A tyrosine on one of the target's helices, with a phenylalanine beside it, is our landmark for this site. The target was a polymerase nucleotidyl transferase domain-containing protein from an unclassified Spirochaetota bacterium, and the binder was a miniprotein of 86 residues. Nothing here was measured: the structures were predicted, and every change in binding came from a model judging those predictions.

Target sequence: MDKSIHQSLKDVFPFLKEKFGVSRIAVFGSTAKGAMMPDSDIDMVIEFEHPLGLEFYDLNRFLRNYLHRRVDILTPEGLKSIRSERIKRSIMESLIYV

Starting binder: MLSEEEILERLRELARRAREEGGDAVDPEEYPYRVEVERRPKYGVNRLVIYLPLTEEGLERLAAAIFEQSRLGVRSTVSMRVVRKQ

A model of the two together, with the target as the first chain:
């Protein structure tokens, strides 16, 4: 995993838990593989303690600003909804939890 | 790419249909609607599920969010339905 992104997420996790009800964060894709380019998106799976509302978009905007990169956030329900079982399994096998 | 106003008008239509399907027994301010947003990241199609009350402010905020996402290259397709409180 990209060490700078990993540390940034660790540093902000208490705030995400308090403000947004985040219970767990994982990354996948190029961030998880340590193959990030300067403008790579950060792909994440984020779990929440409550049913999700519009705060999802506030969280997305916060993380984009905080990490200075676009982020793509999946929920566990979103991950389960991916139609390709091959892609879904690939993501699940590549998850690195923060 | 749709404008924010075009997105909002489509959301208003979806909300009208969802209310009709939910009937008179559902107070939109007490019962969140299950909104499924089909997003197109590089890993294929995925679904975001959110719950929100079906108010004009809620629809305006959702339209703004979808528009912002589209400017970042994330397309959205939306469906709505009433979800009764558990």
């Amino acid at each position: 995993m990209d060490k700078s992104i990993h540390q940034s997420l660790k540093d902000v996790f208490p705030f995400l838990k308090e403000k947004f009800g985040v219970s767990r964060i994982a990354v996948f894709g190029s961030t998880a593989k340590g193959a990030m380019m300067p403008d790579s998106d950060i792909d994440m799976v984020i779990e929440f303690e409550h049913p999700l509302g519009l705060e999802f978009y506030d969280l997305n905007r916060f993380l984009r600003n905080y990490l200075h990169r676009r982020v793509d956030i999946l929920t566990p329900e979103g991950l389960k909804s991916i139609r390709s079982e091959r892609i879904k399994r690939s993501i699940m096998e590549s998850l690195i939890y923060v | 790419m749709l404008s924010e106003e075009e997105i909002l008008e489509r959301l208003r239509e979806l909300a009208r249909r969802a209310r009709e399907e939910g009937g008179d027994a559902v107070d939109p301010e007490e019962y969140p609607y299950r909104v499924e947003v089909e997003r197109r990241p590089k890993y294929g199609v995925n679904r975001l599920v959110i719950y929100l009350p079906l108010t004009e402010e809620g629809l305006e905020r959702l339209a703004a969010a979808i528009f912002e996402q589209s400017r970042l290259g994330v397309r959205s397709t939306v469906s709505m339905r009433v979800v009764r409180k558990q």

That tyrosine was the target's Y57. The binder met it with its second strand and second helix, while a nearby loop reached the target's F28, D43, I87 and I91. Each round made mutations in the best design so far, the parent sequence, and was judged against it.

## Round 1: positions 51 and 66

With Y51L/I66W, predicted affinity decreased sharply. The binder's Y51, on the second strand, had rested against the target's P51 and shared a backbone hydrogen bond with the target's L52. I66, on the second helix, had only grazed the target's Y57. The variant could not be placed reliably, so we have no new contacts to read. Losing an aromatic ring or forcing in a bulky tryptophan could each have been responsible.

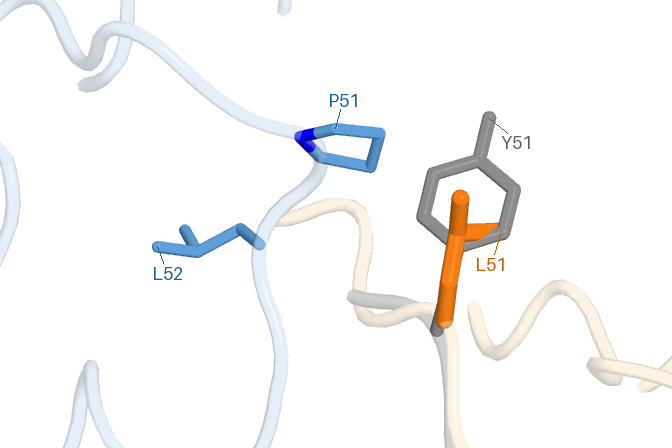
Y51L near the target's P51 and L52, with the variant overlaid on the earlier pose, the old side chain gray, the new one orange and target residues blue. Each close-up shows one of several predicted models, with close polar atoms joined by dashes; some don't hold up in repeat predictions, and the text doesn't count them.

## Round 2: positions 48 and 69

L48I/Q69P made the modelled interaction much weaker. The binder's L48 had reached from the second strand to the target's F56 and Y57, and Q69 had leaned on Y57 from the second helix. No dependable binding arrangement emerged. Isoleucine branches closer to the backbone than leucine, and proline interrupts a helix's hydrogen bonds, so both were plausible culprits.

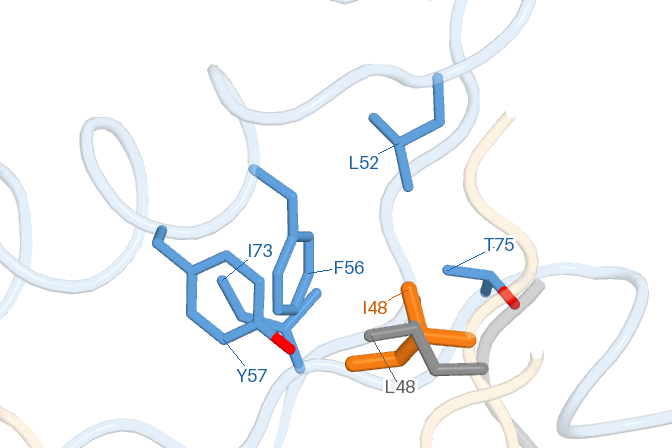
L48I with the target's L52, F56, Y57, I73 and T75.

## Round 3: positions 43 and 61

Y43L/R61W brought a large decrease in predicted affinity. The binder's loop residue Y43 had nestled among the target's F28, D43, I87 and I91. Its R61, on the second helix, had touched the target's L54 and formed a salt bridge with D58. The new complex was too uncertain to interpret, but leucine offers less surface than tyrosine, and tryptophan has no charge for a salt bridge.

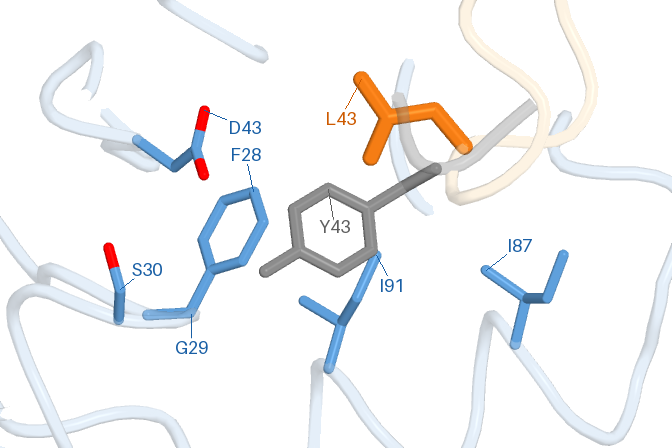
Y43L with the target's F28, G29, S30, D43, I87 and I91.

## Round 4: positions 66 and 72

The modelled interaction got far weaker with I66V/L72P, both in the second helix. I66 had made only glancing contact with the target's Y57, whereas L72 had lain against the target's R70 and hydrogen bonded to it through the backbone. The model found no convincing placement. I would suspect proline of distorting the helix, though valine was never tested alone.

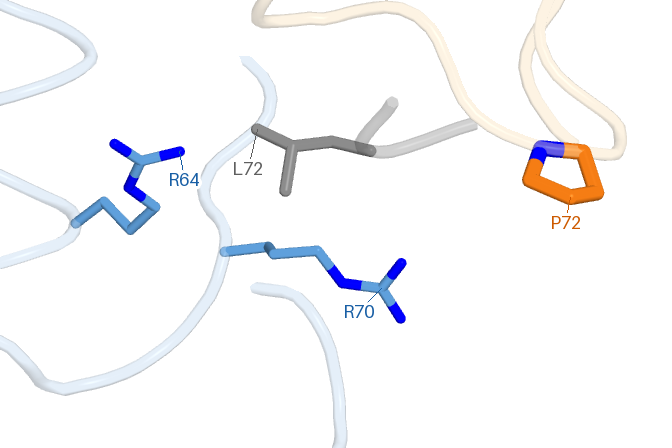
L72P near the target's R64 and R70, with the variant overlaid on the earlier pose.

## Round 5: positions 38 and 52

For E38P/L52H, predicted affinity fell steeply. E38, on the binder's first strand, had no lasting contact with the target, while the binder's L52 had met the target's L54 from the second strand. How the variant would sit was unclear. Proline may have disturbed the strand, or histidine may have been a poor partner for leucine.

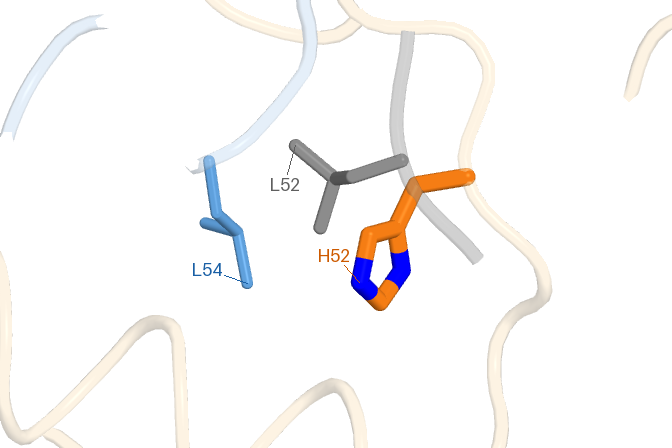
L52H with the target's L54.

## Round 6: positions 43 and 50

Y43T/I50V left the modelled interaction much weaker. Both mutations shrank a contacting side chain: Y43 in the mostly hydrophobic patch around the target's F28, and the second strand's I50 over the target's G53. Without a trustworthy complex, we can only infer that too little surface remained at one or both places.

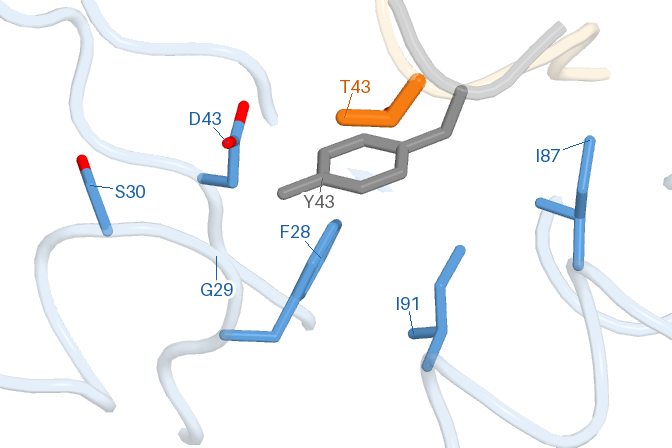
Y43T near the target's F28, G29, S30, D43, I87 and I91, with the variant overlaid on the earlier pose.

## Round 7: positions 52 and 69

Predicted affinity decreased greatly with L52T/Q69A. The binder's L52 and Q69 had covered the target's L54 and Y57 respectively, and the variant yielded no credible docking. Threonine and alanine are both shorter than what they replaced, so they may have failed to reach those partners. The starting design was still the parent sequence.

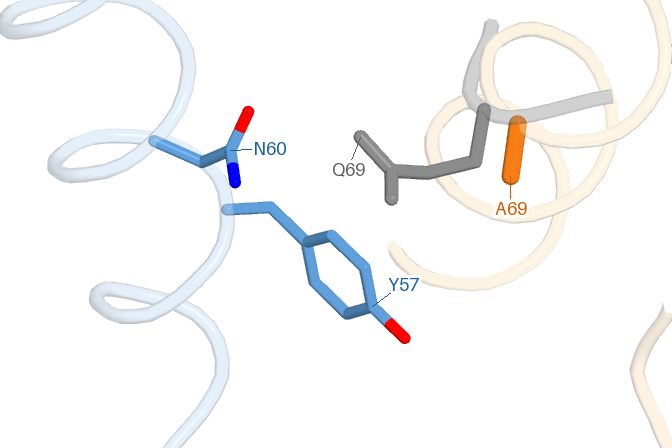
Q69A near the target's Y57 and N60, with the variant overlaid on the earlier pose.

## Round 8: positions 32 and 34

With P32V/R34L, predicted affinity increased sharply. Neither of these first-strand positions held a steady contact with the target, before or after. Elsewhere, the binder's Y43 gained the target's I82, while its R39 lost a hydrogen bond to the backbone of the target's I73 and its L62 left the target's L54.

Those shifts hardly explain the gain. Valine suits a strand much better than proline, so the binder's own fold may have benefited. This variant became the parent sequence.

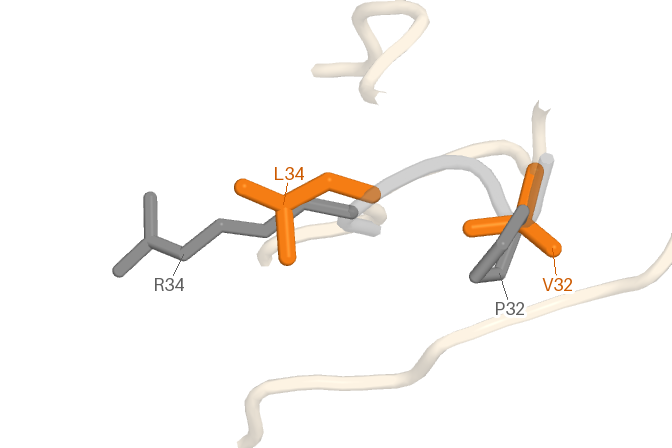
P32V/R34L, with the old binder overlaid on the new pose and no target residue near enough to draw.

## Round 9: positions 36 and 39

E36I/R39L made the modelled interaction stronger. Both lay on the first strand, where position 36 stayed clear of the target. R39 had been touching the target's F56, and leucine now met both F56 and Y57. The binder's L48 also gained contact with the target's L52, and its V49 formed a backbone hydrogen bond to that residue, although the binder's L52 slipped off the target's L54.

A nonpolar side chain seems well suited to those aromatic rings, but isoleucine, which favors strands, may also have helped. Both mutations were carried forward.

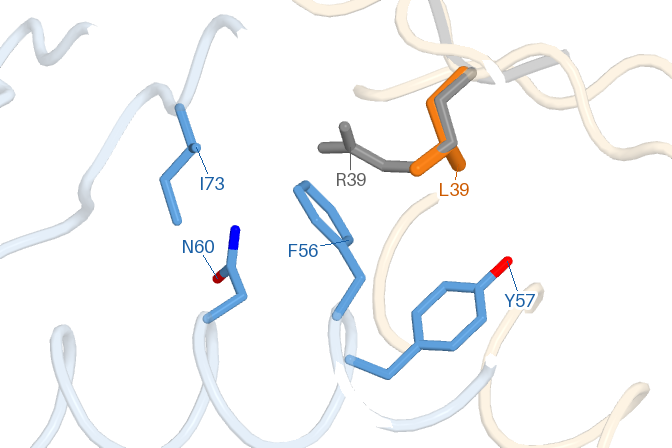
R39L with the target's F56, Y57, N60 and I73.

## Round 10: positions 34 and 40

Predicted affinity increased with L34R/R40Y. Neither first-strand position engaged the target in either design. The binder's L52 recovered the target's L54, while the new contacts of L48 and V49 from the previous round disappeared, so the contacts gave no clear explanation.

Notice that position 34 was back to arginine. That hinted that P32V had mattered more in round 8, though the arrival of Y40 clouded the comparison. This variant took over as the parent sequence.

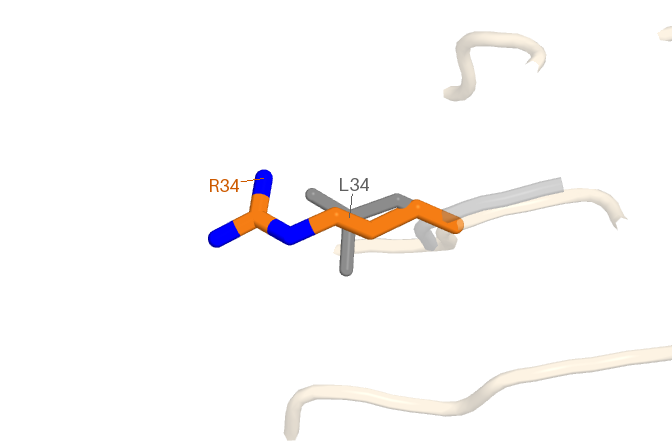
L34R, with no target residue near enough to draw.

## Round 11: positions 39 and 52

Under L39R/L52I, the modelled interaction got weaker. Arginine at 39 still lay against the target's F56 and Y57, as leucine had, but isoleucine at 52 no longer held the target's L54. The lost contact suggests that shape mattered at 52, although returning a charge to the aromatic patch may have cost something too. The parent sequence stayed.

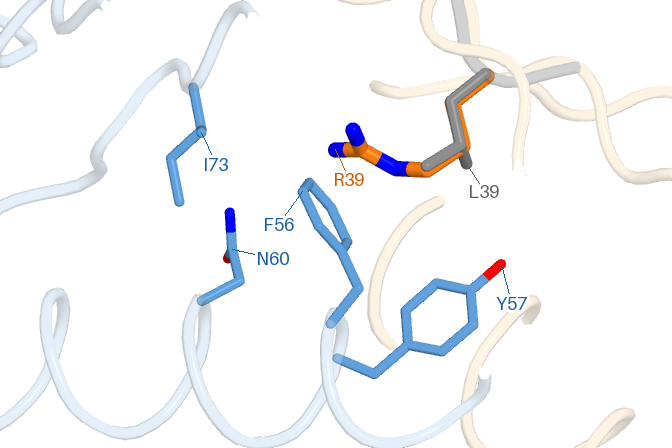
L39R with the target's F56, Y57, N60 and I73.

## Round 12: positions 52 and 68

L52K/E68S produced a steep decrease in predicted affinity. Lysine at 52 still touched the target's L54. On the second helix, however, E68 had formed salt bridges with the target's R61 and R64, and serine merely brushed Y57. The binder's N46 also lost the target's L74, while its L48 gained the target's L52 and its L72 gained a backbone hydrogen bond to R70.

Removing the acid that faced those arginines is the natural explanation, but a charged lysine beside L54 could share the blame.

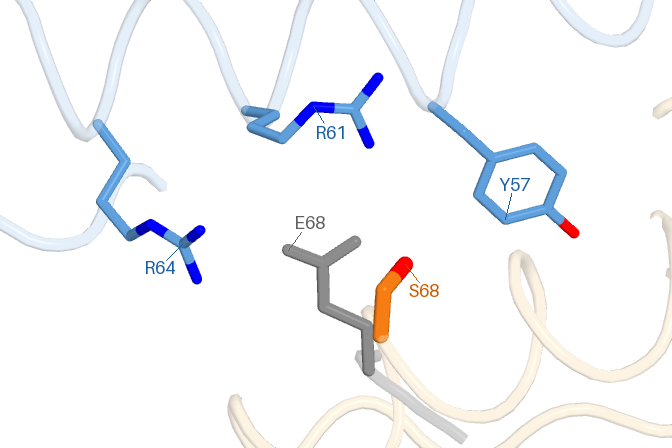
E68S with the target's Y57, R61 and R64.

## Round 13: positions 23 and 86

G23E/Q86R left predicted affinity essentially unchanged. Both were loop positions with no persistent target contact before or after, so the new charges presumably faced solvent. The mutations were not kept.

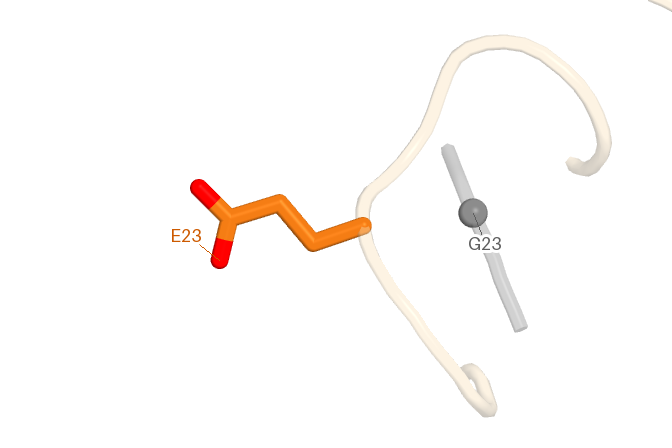
G23E, with no target residue near enough to draw.

## Round 14: positions 46 and 72

The modelled interaction became far weaker with N46D/L72M. On the second strand, N46 had touched the target's L74 and hydrogen bonded to the backbone of I73 and to both the backbone and side chain of T75. Aspartate kept L74 and the T75 bonds, and packed against T75, but lost the bond to I73. Methionine at 72 lay along the target's R64 and R70 just as leucine had.

Asparagine can donate a hydrogen bond to a backbone carbonyl, whereas charged aspartate cannot. That makes N46D the likelier cause, though it was not isolated.

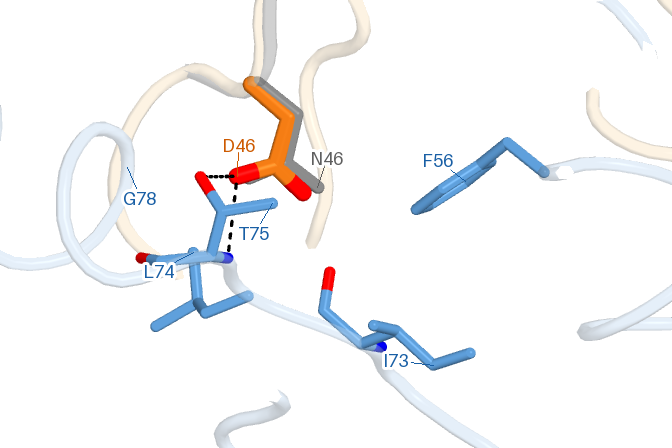
N46D with the target's F56, I73, L74, T75 and G78.

## Round 15: positions 48 and 69

With L48V/Q69V, predicted affinity decreased. L48 had spanned the target's F56 and Y57, while valine touched G53 and F56 and missed Y57. At 69, valine kept Y57 but lost glutamine's hydrogen bond to the target's N60. Shorter reach and the missing amide both fit the result.

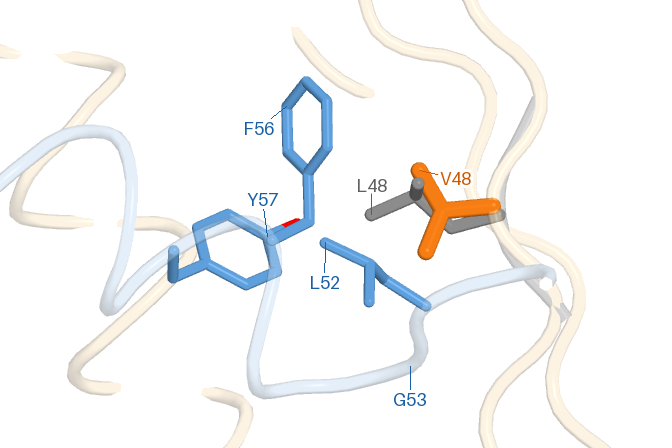
L48V with the target's L52, G53, F56 and Y57.

## Round 16: positions 45 and 50

V45I/I50Y made the modelled interaction much weaker. Loop position 45 kept its backbone hydrogen bond to the target's S81. Tyrosine at 50 retained isoleucine's contacts with the target's G53 and L54, and added packing and a hydrogen bond with Y57. Meanwhile, the binder's L48 lost Y57. The larger ring may have crowded out a better contact, although an effect of V45I cannot be excluded.

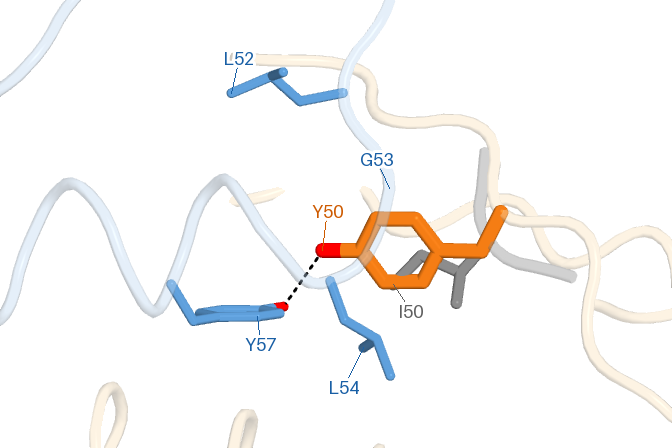
I50Y with the target's L52, G53, L54 and Y57.

## What this target wants

The best design was the one from round 10, carrying P32V/E36I/R39L/R40Y relative to the start. Its interface was modelled with confidence, and its predicted affinity was far higher than the starting binder's.

Final binder: MLSEEEILERLRELARRAREEGGDAVDPEEYVYRVIVELYPKYGVNRLVIYLPLTEEGLERLAAAIFEQSRLGVRSTVSMRVVRKQ

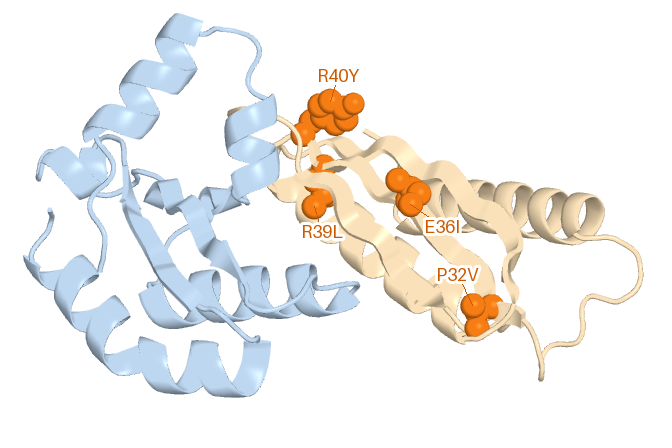
The final complex, with the target pale blue, the binder pale orange and side chains that differ from the start as orange spheres.

Because mutations came in pairs, the lessons for individual positions remain inferences. The predictions favored nonpolar side chains of the right shape along the target's helix: binder L39 and L48 against F56 and Y57, A65 beside Y57, I50 over G53 and L54, and L52 against L54. They also favored a large aromatic at binder position 43, among the target's F28, I82, I87 and I91.

Around that core, the preferred design kept amides at 46, for the target's I73 and T75, and at 69, for N60 and Y57. Its acidic E68 faced the target's R61 and R64, its basic K42 faced D43, and its L72 lay along R64 and R70.

The predictions argued against shrinking the core side chains, enlarging position 50, swapping out leucine at 48 or 52, removing the acid at 68, adding one at 46, or putting proline into strands and helices. Every improving round changed the binder's first strand, mostly at positions away from the target, so the predictions favored preserving the established contacts and giving that supporting strand residues that suit it.